# A nanobody against a Duganella CheB/CheR fusion protein

The starting design is a nanobody that meets its target with all three complementarity-determining regions (CDRs) and part of its framework. The target is a two-component system CheB/CheR fusion protein from Duganella, possibly a single domain of it.

Target sequence: MASAKQVLVVDDNVDVVESLSALLQCHGYETAAAHNGYEACDWVKDAMPKAIIMDLGMPWMDGFGAVRAIRRMPGAQSLPIIALTGSADRDSVKKAVAAGFTQHFSKPLNFDHLNSYLASLS

Starting nanobody: QVQLVESGGGVVQPGRSLRLSCAASGFTGKKYPMGWYRQAPGKQRELVASIYSKNDMTNYADSVKGRFTISRDNSKNTMYLQMNSLKPEDTAVYYCATRILDERRYYDYWGQGTQVTVSS

Predicted starting complex, target first:
């Protein structure tokens, strides 16, 4: 039976997904992976994660498209969805707040800040 | 090997419709996103619409929502873009594209492009 308590990591960069997942696992989180917005949406349809960490700049369906689609799913209105932004994406941060992300962090990621946020979720 | 060939472009007046086709070879039954990108002169290439073959989920650029419809016909191995209510701002070269992840490496496939010109 698949666990609905996983942190879903979404990024088209395979190395980022693997590195962040490993770091989260070292801090006690169960993780799942997706490599584009469609895979993320598909994952959430099967199970509701504890939180989603999602890159904004992805092909085919970017993070904005993905968060909008996820927020329309039953039970996902309050789901913590965290945006990861590029260093030059000030306008993307404004759009992320409007699109329904619950938190954002810039790249390169300060894991202590991310982990503090995740620990605050109950 | 995956090959993508676009057709259906042309010159039309504003408000008219065109239907673009993307014929794929070597791309049957796979569970990867596909889509249409466009590039106007002097502008960056932008996503127009995409479709995910696993569940037919679609995504559209805000500028084309309600006017364009992406679809596919697996029996003909063909993806379509129905473009209604065309505007001069839609003038661009339209490309069909896909990206396949294989053993941690991405492979990008693009068609040659088809010109769409909307002018009065």
């Amino acid at each position: 039976m698949a666990s609905a308590k996983q942190v879903l990591v979404v990024d088209d960069n395979v190395d980022v997904v693997e590195s962040l997942s490993a770091l989260l696992q070292c801090h006690g989180y169960e993780t799942a992976a997706a490599h584009n917005g469609y895979e993320a949406c598909d994952w959430v349809k099967d199970a509701m994660p504890k939180a989603i960490i999602m890159d904004l700049g992805m092909p085919w369906m970017d993070g904005f498209g993905a968060v909008r689609a996820i927020r329309r799913m039953p039970g996902a209105q309050s789901l913590p969805i965290i945006a990861l932004t590029g260093s030059a994406d000030r306008d993307s941060v404004k759009k992320a707040v409007a699109a329904g992300f619950t938190q954002h962090f810039s790249k390169p990621l300060n894991f202590d800040h991310l982990n503090s946020y995740l620990a605050s979720l109950s | 090997q995956v090959q993508l060939v676009e057709s259906g472009g042309g010159v039309v007046q504003p408000g008219r419709s065109l239907r673009l086709s993307c014929a794929a070879s070597g791309f049957t039954g796979k569970k990867y996103p596909m889509g249409w990108y466009r590039q106007a002169p002097g502008k960056q290439r932008e996503l127009v619409a995409s479709i995910y073959s696993k569940n037919d989920m679609t995504n559209y650029a805000d500028s084309v929502k309600g006017r364009f419809t992406i679809s596919r016909d697996n029996s003909k191995n063909t993806m379509y873009l129905q473009m209604n209510s065309l505007k001069p701002e839609d003038t661009a070269v339209y490309y069909c594209a896909t990206r396949i992840l294989d053993e941690r490496r991405y492979y990008d496939y693009w068609g040659q492009g088809t010109q769409v010109t909307v002018s009065s």

All structures and binding changes described here are computed, not measured. Numbering is sequential along each chain, and residues belong to the nanobody unless marked as the target's.

The interface centres on two aromatic residues. Target Trp60 is surrounded by Pro33, Tyr37, Leu47, Ser50, Ala97 and Arg99, while target Tyr38 meets Pro33 and much of CDR2. Lys54 forms a salt bridge with target Asp42, and CDR3 reaches target Asp12, Val14, Asp15 and Glu18. Each variant is built on and compared with the reference, the best design so far.

## CDR2 beside target Tyr38

The substitution p.Thr58Ile replaces a residue that only grazes target Tyr38 and Met61. Predicted affinity decreases, and the variant is set aside. Isoleucine keeps just the marginal contact with target Tyr38, a difference too small to explain the result.

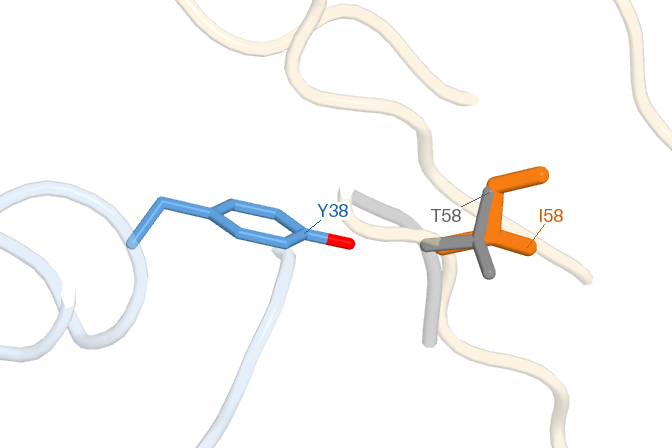
Close-up of p.Thr58Ile near target Tyr38, with the old side chain gray, the new one orange and target residues blue. Throughout, dashed lines are the polar contacts of just the one model drawn; a bond that most other predictions lack is treated as absent in the text.

In p.Tyr52Lys, lysine replaces a ring that rests against target Tyr38. This is a far poorer predicted binder, so Tyr52 stays. The variant cannot be placed reliably on the target; a flexible, charged chain probably substitutes badly for tyrosine's flat surface.

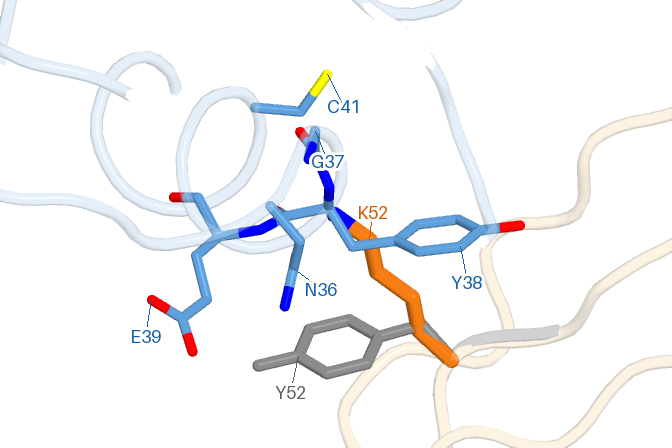
The p.Tyr52Lys variant laid onto the reference pose, with target Asn36, Gly37, Tyr38, Glu39 and Cys41.

## CDR3 between target Trp60 and Val14

Arg99 lies against target Trp60 and pairs with target Asp12. With p.Arg99Trp, computed binding goes down sharply, and the reference stands. The nanobody sits differently, with Trp99 touching target Ala69, Arg72 and Met73 and hydrogen-bonding to that alanine's backbone. The rigid indole may be too bulky for the original arrangement.

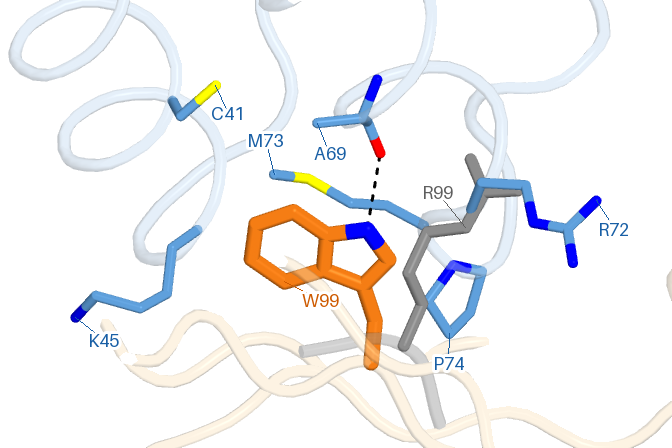
The p.Arg99Trp site with the old binder laid onto the new pose, near target Ala69, Arg72 and Met73.

The variant p.Leu101Lys puts a charge where leucine touches target Val14. Predicted affinity increases, making this the reference. Lys101 has no persistent partner, but other contacts shift. Tyr37 gains a hydrogen bond to the backbone of target Trp60, Met57 reaches target Met61, and Tyr106 leaves target Asp12 to bond with target His35. Arg104 loses its salt bridge to target Asp15. The benefit may therefore be indirect, coming from how the rest of the interface settles.

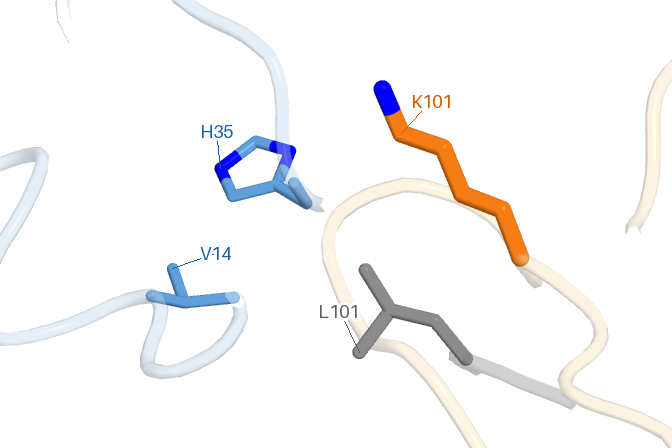
Close-up of p.Leu101Lys with target Val14 and His35.

## Around target Trp60, Tyr38 and His35

In p.Gly35His + p.Ile51Ala + p.Tyr52Phe, the CDR1 glycine being replaced brushes target Trp60, while in CDR2 Ile51 skims target Tyr38 and Tyr52 leans on it. The modelled interface deteriorates severely, and none of the three is kept. No dependable pose emerges. Crowding by histidine, weaker support from alanine or loss of the tyrosine hydroxyl could each contribute, but their effects cannot be separated.

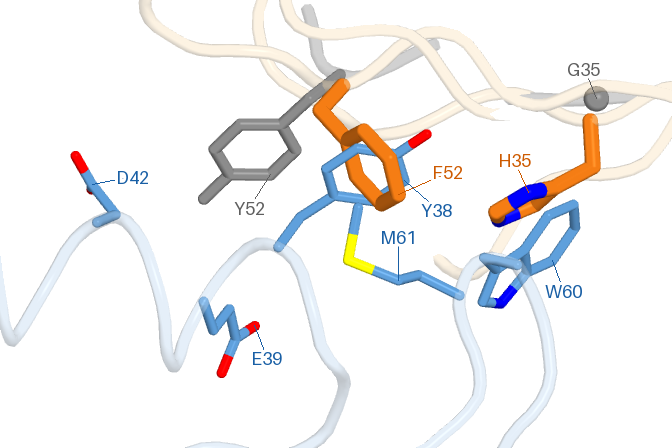
The p.Gly35His and p.Tyr52Phe substitutions laid onto the reference pose, with target Tyr38, Glu39, Asp42, Trp60 and Met61.

In CDR3, p.Tyr106Asn replaces a residue that now contacts target Val14 and His35 and hydrogen-bonds to target His35 and Glu39. Computed binding goes down, leaving the reference as it is. Asn106 bonds to the backbone of target Asp12, and Lys101 to target His35, but these links apparently do not make up for a large aromatic side chain reaching target Glu39.

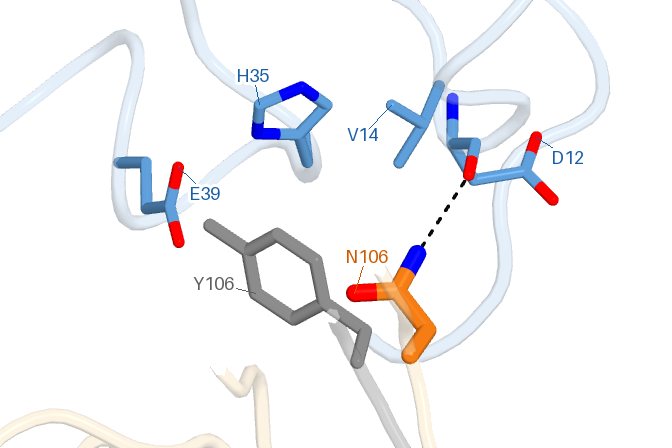
Close-up of p.Tyr106Asn with target Asp12, Val14, His35 and Glu39.

At the base of CDR3, p.Ala97Pro alters a small residue nestled against target Trp60. It is predicted to destabilize the complex greatly and is dropped. Proline makes only faint contact with that tryptophan. Its constrained ring and missing backbone NH may distort the strand entering the loop.

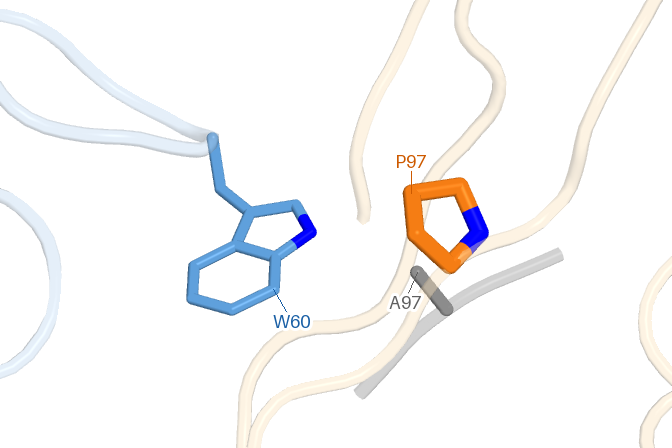
Close-up of p.Ala97Pro beside target Trp60.

Back in CDR2, p.Tyr52Leu exchanges the ring against target Tyr38 for a branched hydrophobic chain. Predicted affinity decreases steeply, so tyrosine is retained. As with lysine, there is no trustworthy placement, which suggests that hydrophobicity alone is insufficient and that tyrosine's shape or hydroxyl matters.

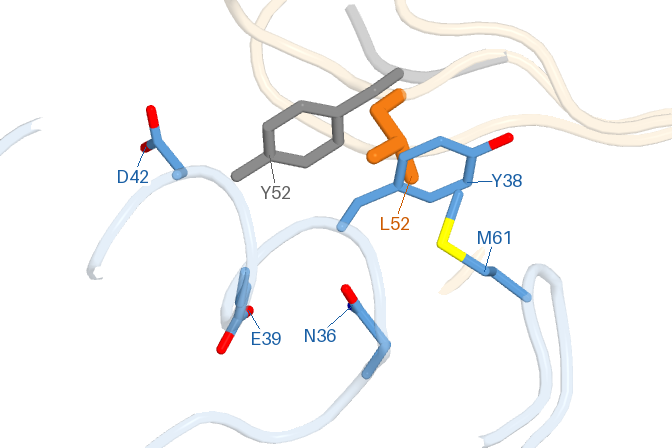
The p.Tyr52Leu variant laid onto the reference pose, with target Asn36, Tyr38, Glu39, Asp42 and Met61.

Pro33 in CDR1 touches both target Tyr38 and Trp60. With p.Pro33Ile, computed binding is essentially unchanged, and the reference remains. Isoleucine keeps both contacts, so either nonpolar residue seems to fit. Elsewhere, Tyr32 gains packing and a hydrogen bond with target Glu39, while Met57 loses target Met61.

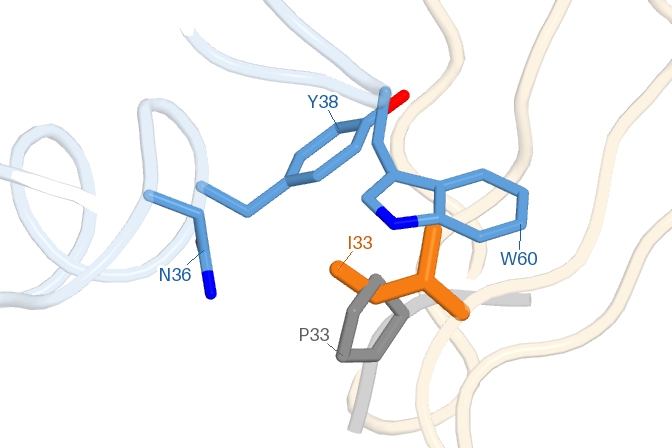
Close-up of p.Pro33Ile with target Asn36, Tyr38 and Trp60.

The combination p.Pro33Ile + p.Lys54Arg + p.Arg99Asp changes that same proline, the lysine paired with target Asp42, and an arginine that now contacts only target Trp60. Predicted affinity holds about level, and the set is not adopted. Ile33 touches target Asn36 as well as both aromatics, Arg54 preserves the salt bridge, and Asp99 still meets target Trp60. The preserved contacts fit this outcome, though opposing effects could also cancel.

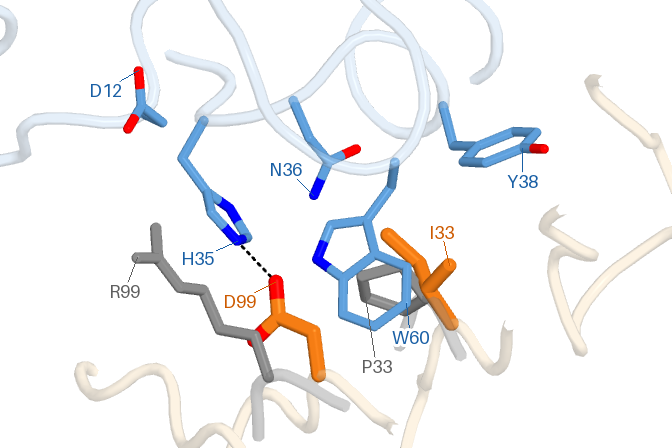
Close-up of p.Pro33Ile and p.Arg99Asp with target Asp12, His35, Asn36, Tyr38 and Trp60.

## The target helix at Cys41 and Asp42

The substitution p.Met57Val shortens a CDR2 side chain that spans target Tyr38, Cys41 and Met61. The result is a much poorer predicted binder, which is discarded. Its position on the target is uncertain, but short, branched valine plausibly lacks methionine's reach and flexibility.

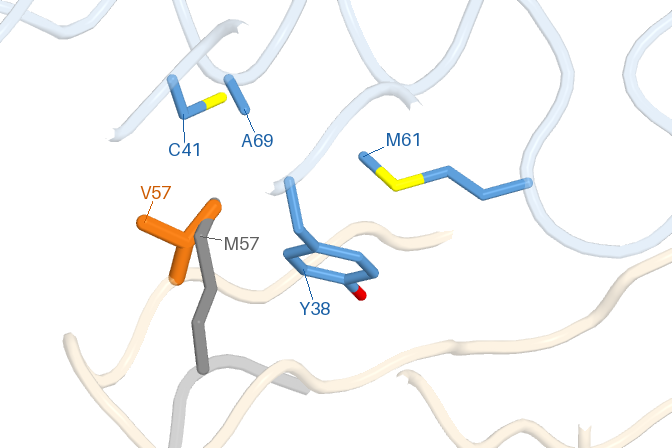
Close-up of p.Met57Val with target Tyr38, Cys41, Met61 and Ala69.

In CDR1, p.Lys31Arg changes a residue with no lasting target contact. The modelled interface neither improves nor deteriorates appreciably, and Lys31 stays. Arginine does form a salt bridge with target Asp42, but the cost of taking both charges out of water may offset their attraction.

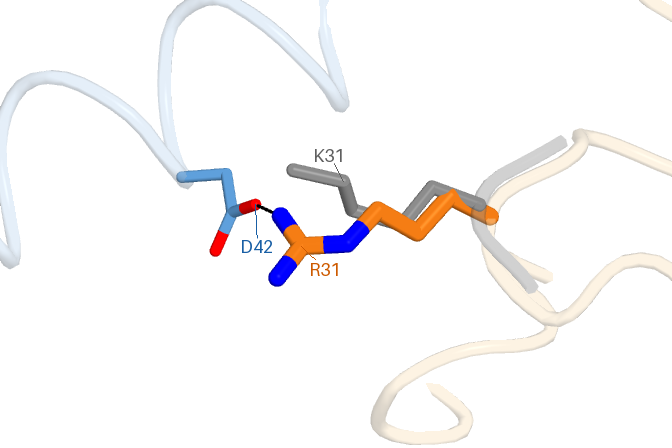
Close-up of p.Lys31Arg beside target Asp42.

## CDR3 and CDR1 facing target Trp60 and Glu39

With p.Arg99Ser, the long cationic chain beside target Trp60 becomes small and neutral. Computed binding goes up, and this variant, which also carries Lys101, becomes the reference. Serine touches the same tryptophan, so contacts alone do not explain the gain. A preference for less bulk would fit the result with tryptophan and the tolerance of aspartate in combination.

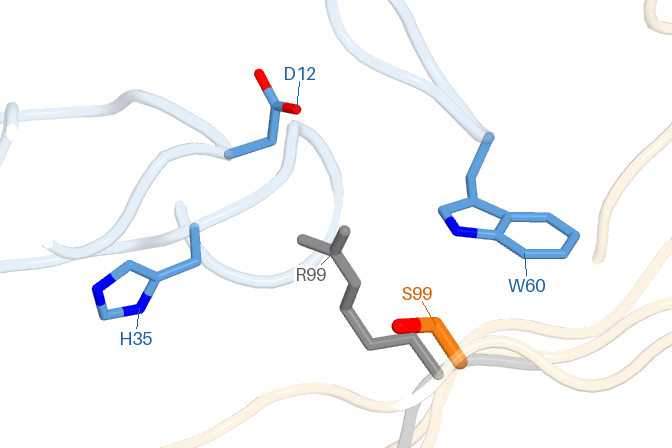
Close-up of p.Arg99Ser with target Asp12, His35 and Trp60.

The variant p.Gly29Ser + p.Pro33Ile + p.Tyr106Trp alters a CDR1 glycine without a regular partner, the proline against target Tyr38 and Trp60, and the tyrosine engaging target Val14, His35 and Glu39. Together they are predicted to stabilize the complex, and all three enter the reference. Ser29 remains unengaged, Ile33 keeps both aromatic contacts, and Trp106 lies against target Asn36 and Glu39, hydrogen-bonding to the latter. Tyr52 gains a hydrogen bond to target Asp42, and Lys101 a salt bridge to target Glu39. Closer engagement of these acidic residues may explain the gain, though no single substitution can be credited.

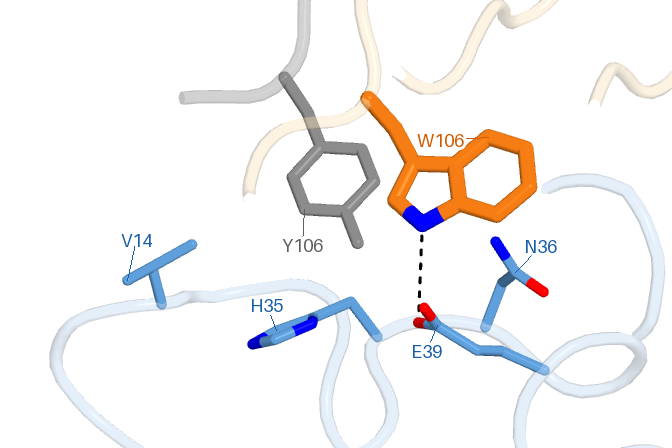
Close-up of p.Tyr106Trp with target Val14, His35, Asn36 and Glu39.

The substitution p.Ile33Arg places a charge where isoleucine meets target Tyr38 and Trp60. Predicted affinity decreases drastically, and Ile33 is kept. No reliable bound arrangement is found. A site that accepts proline and isoleucine probably cannot bury a long, charged side chain.

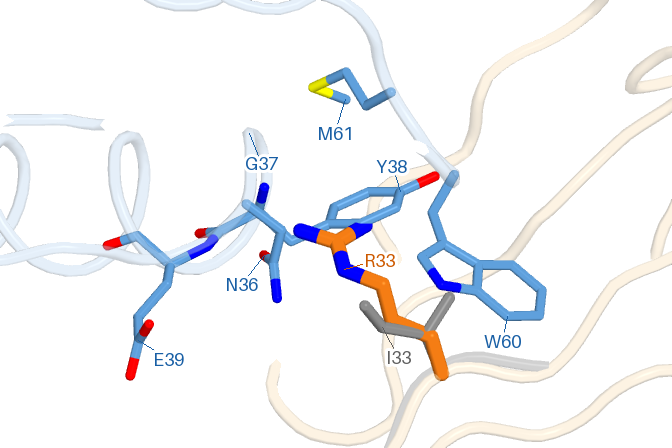
The p.Ile33Arg variant laid onto the reference pose, near target Asn36, Tyr38, Glu39, Trp60 and Met61.

## The whole interface

The best design overall carries p.Gly29Ser + p.Pro33Ile + p.Arg99Ser + p.Leu101Lys + p.Tyr106Trp. It is a far better predicted binder than the start, and its interface is modelled with confidence.

Final nanobody: QVQLVESGGGVVQPGRSLRLSCAASGFTSKKYIMGWYRQAPGKQRELVASIYSKNDMTNYADSVKGRFTISRDNSKNTMYLQMNSLKPEDTAVYYCATSIKDERRWYDYWGQGTQVTVSS

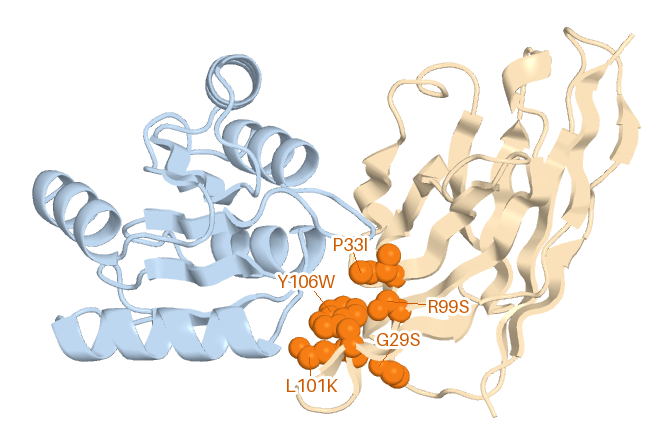
The final complex, with the target pale blue, the nanobody pale orange and side chains that differ from the start as orange spheres.

The predictions favor a close fit around target Tyr38 and Trp60: nonpolar proline or isoleucine at nanobody position 33, tyrosine at 52, flexible methionine at 57, and small residues at 97 and 99, namely alanine and serine. Tyr37, Leu47, Ser50 and Asn59 also line this core, although no variant tests them. Around it, the predictions favor positive charges at 54 and 101, facing target Asp42 and Glu39, and a large aromatic hydrogen-bond donor at 106. They disfavor arginine at 33, lysine or leucine at 52, valine at 57, isoleucine at 58, proline at 97, tryptophan at 99 and asparagine at 106.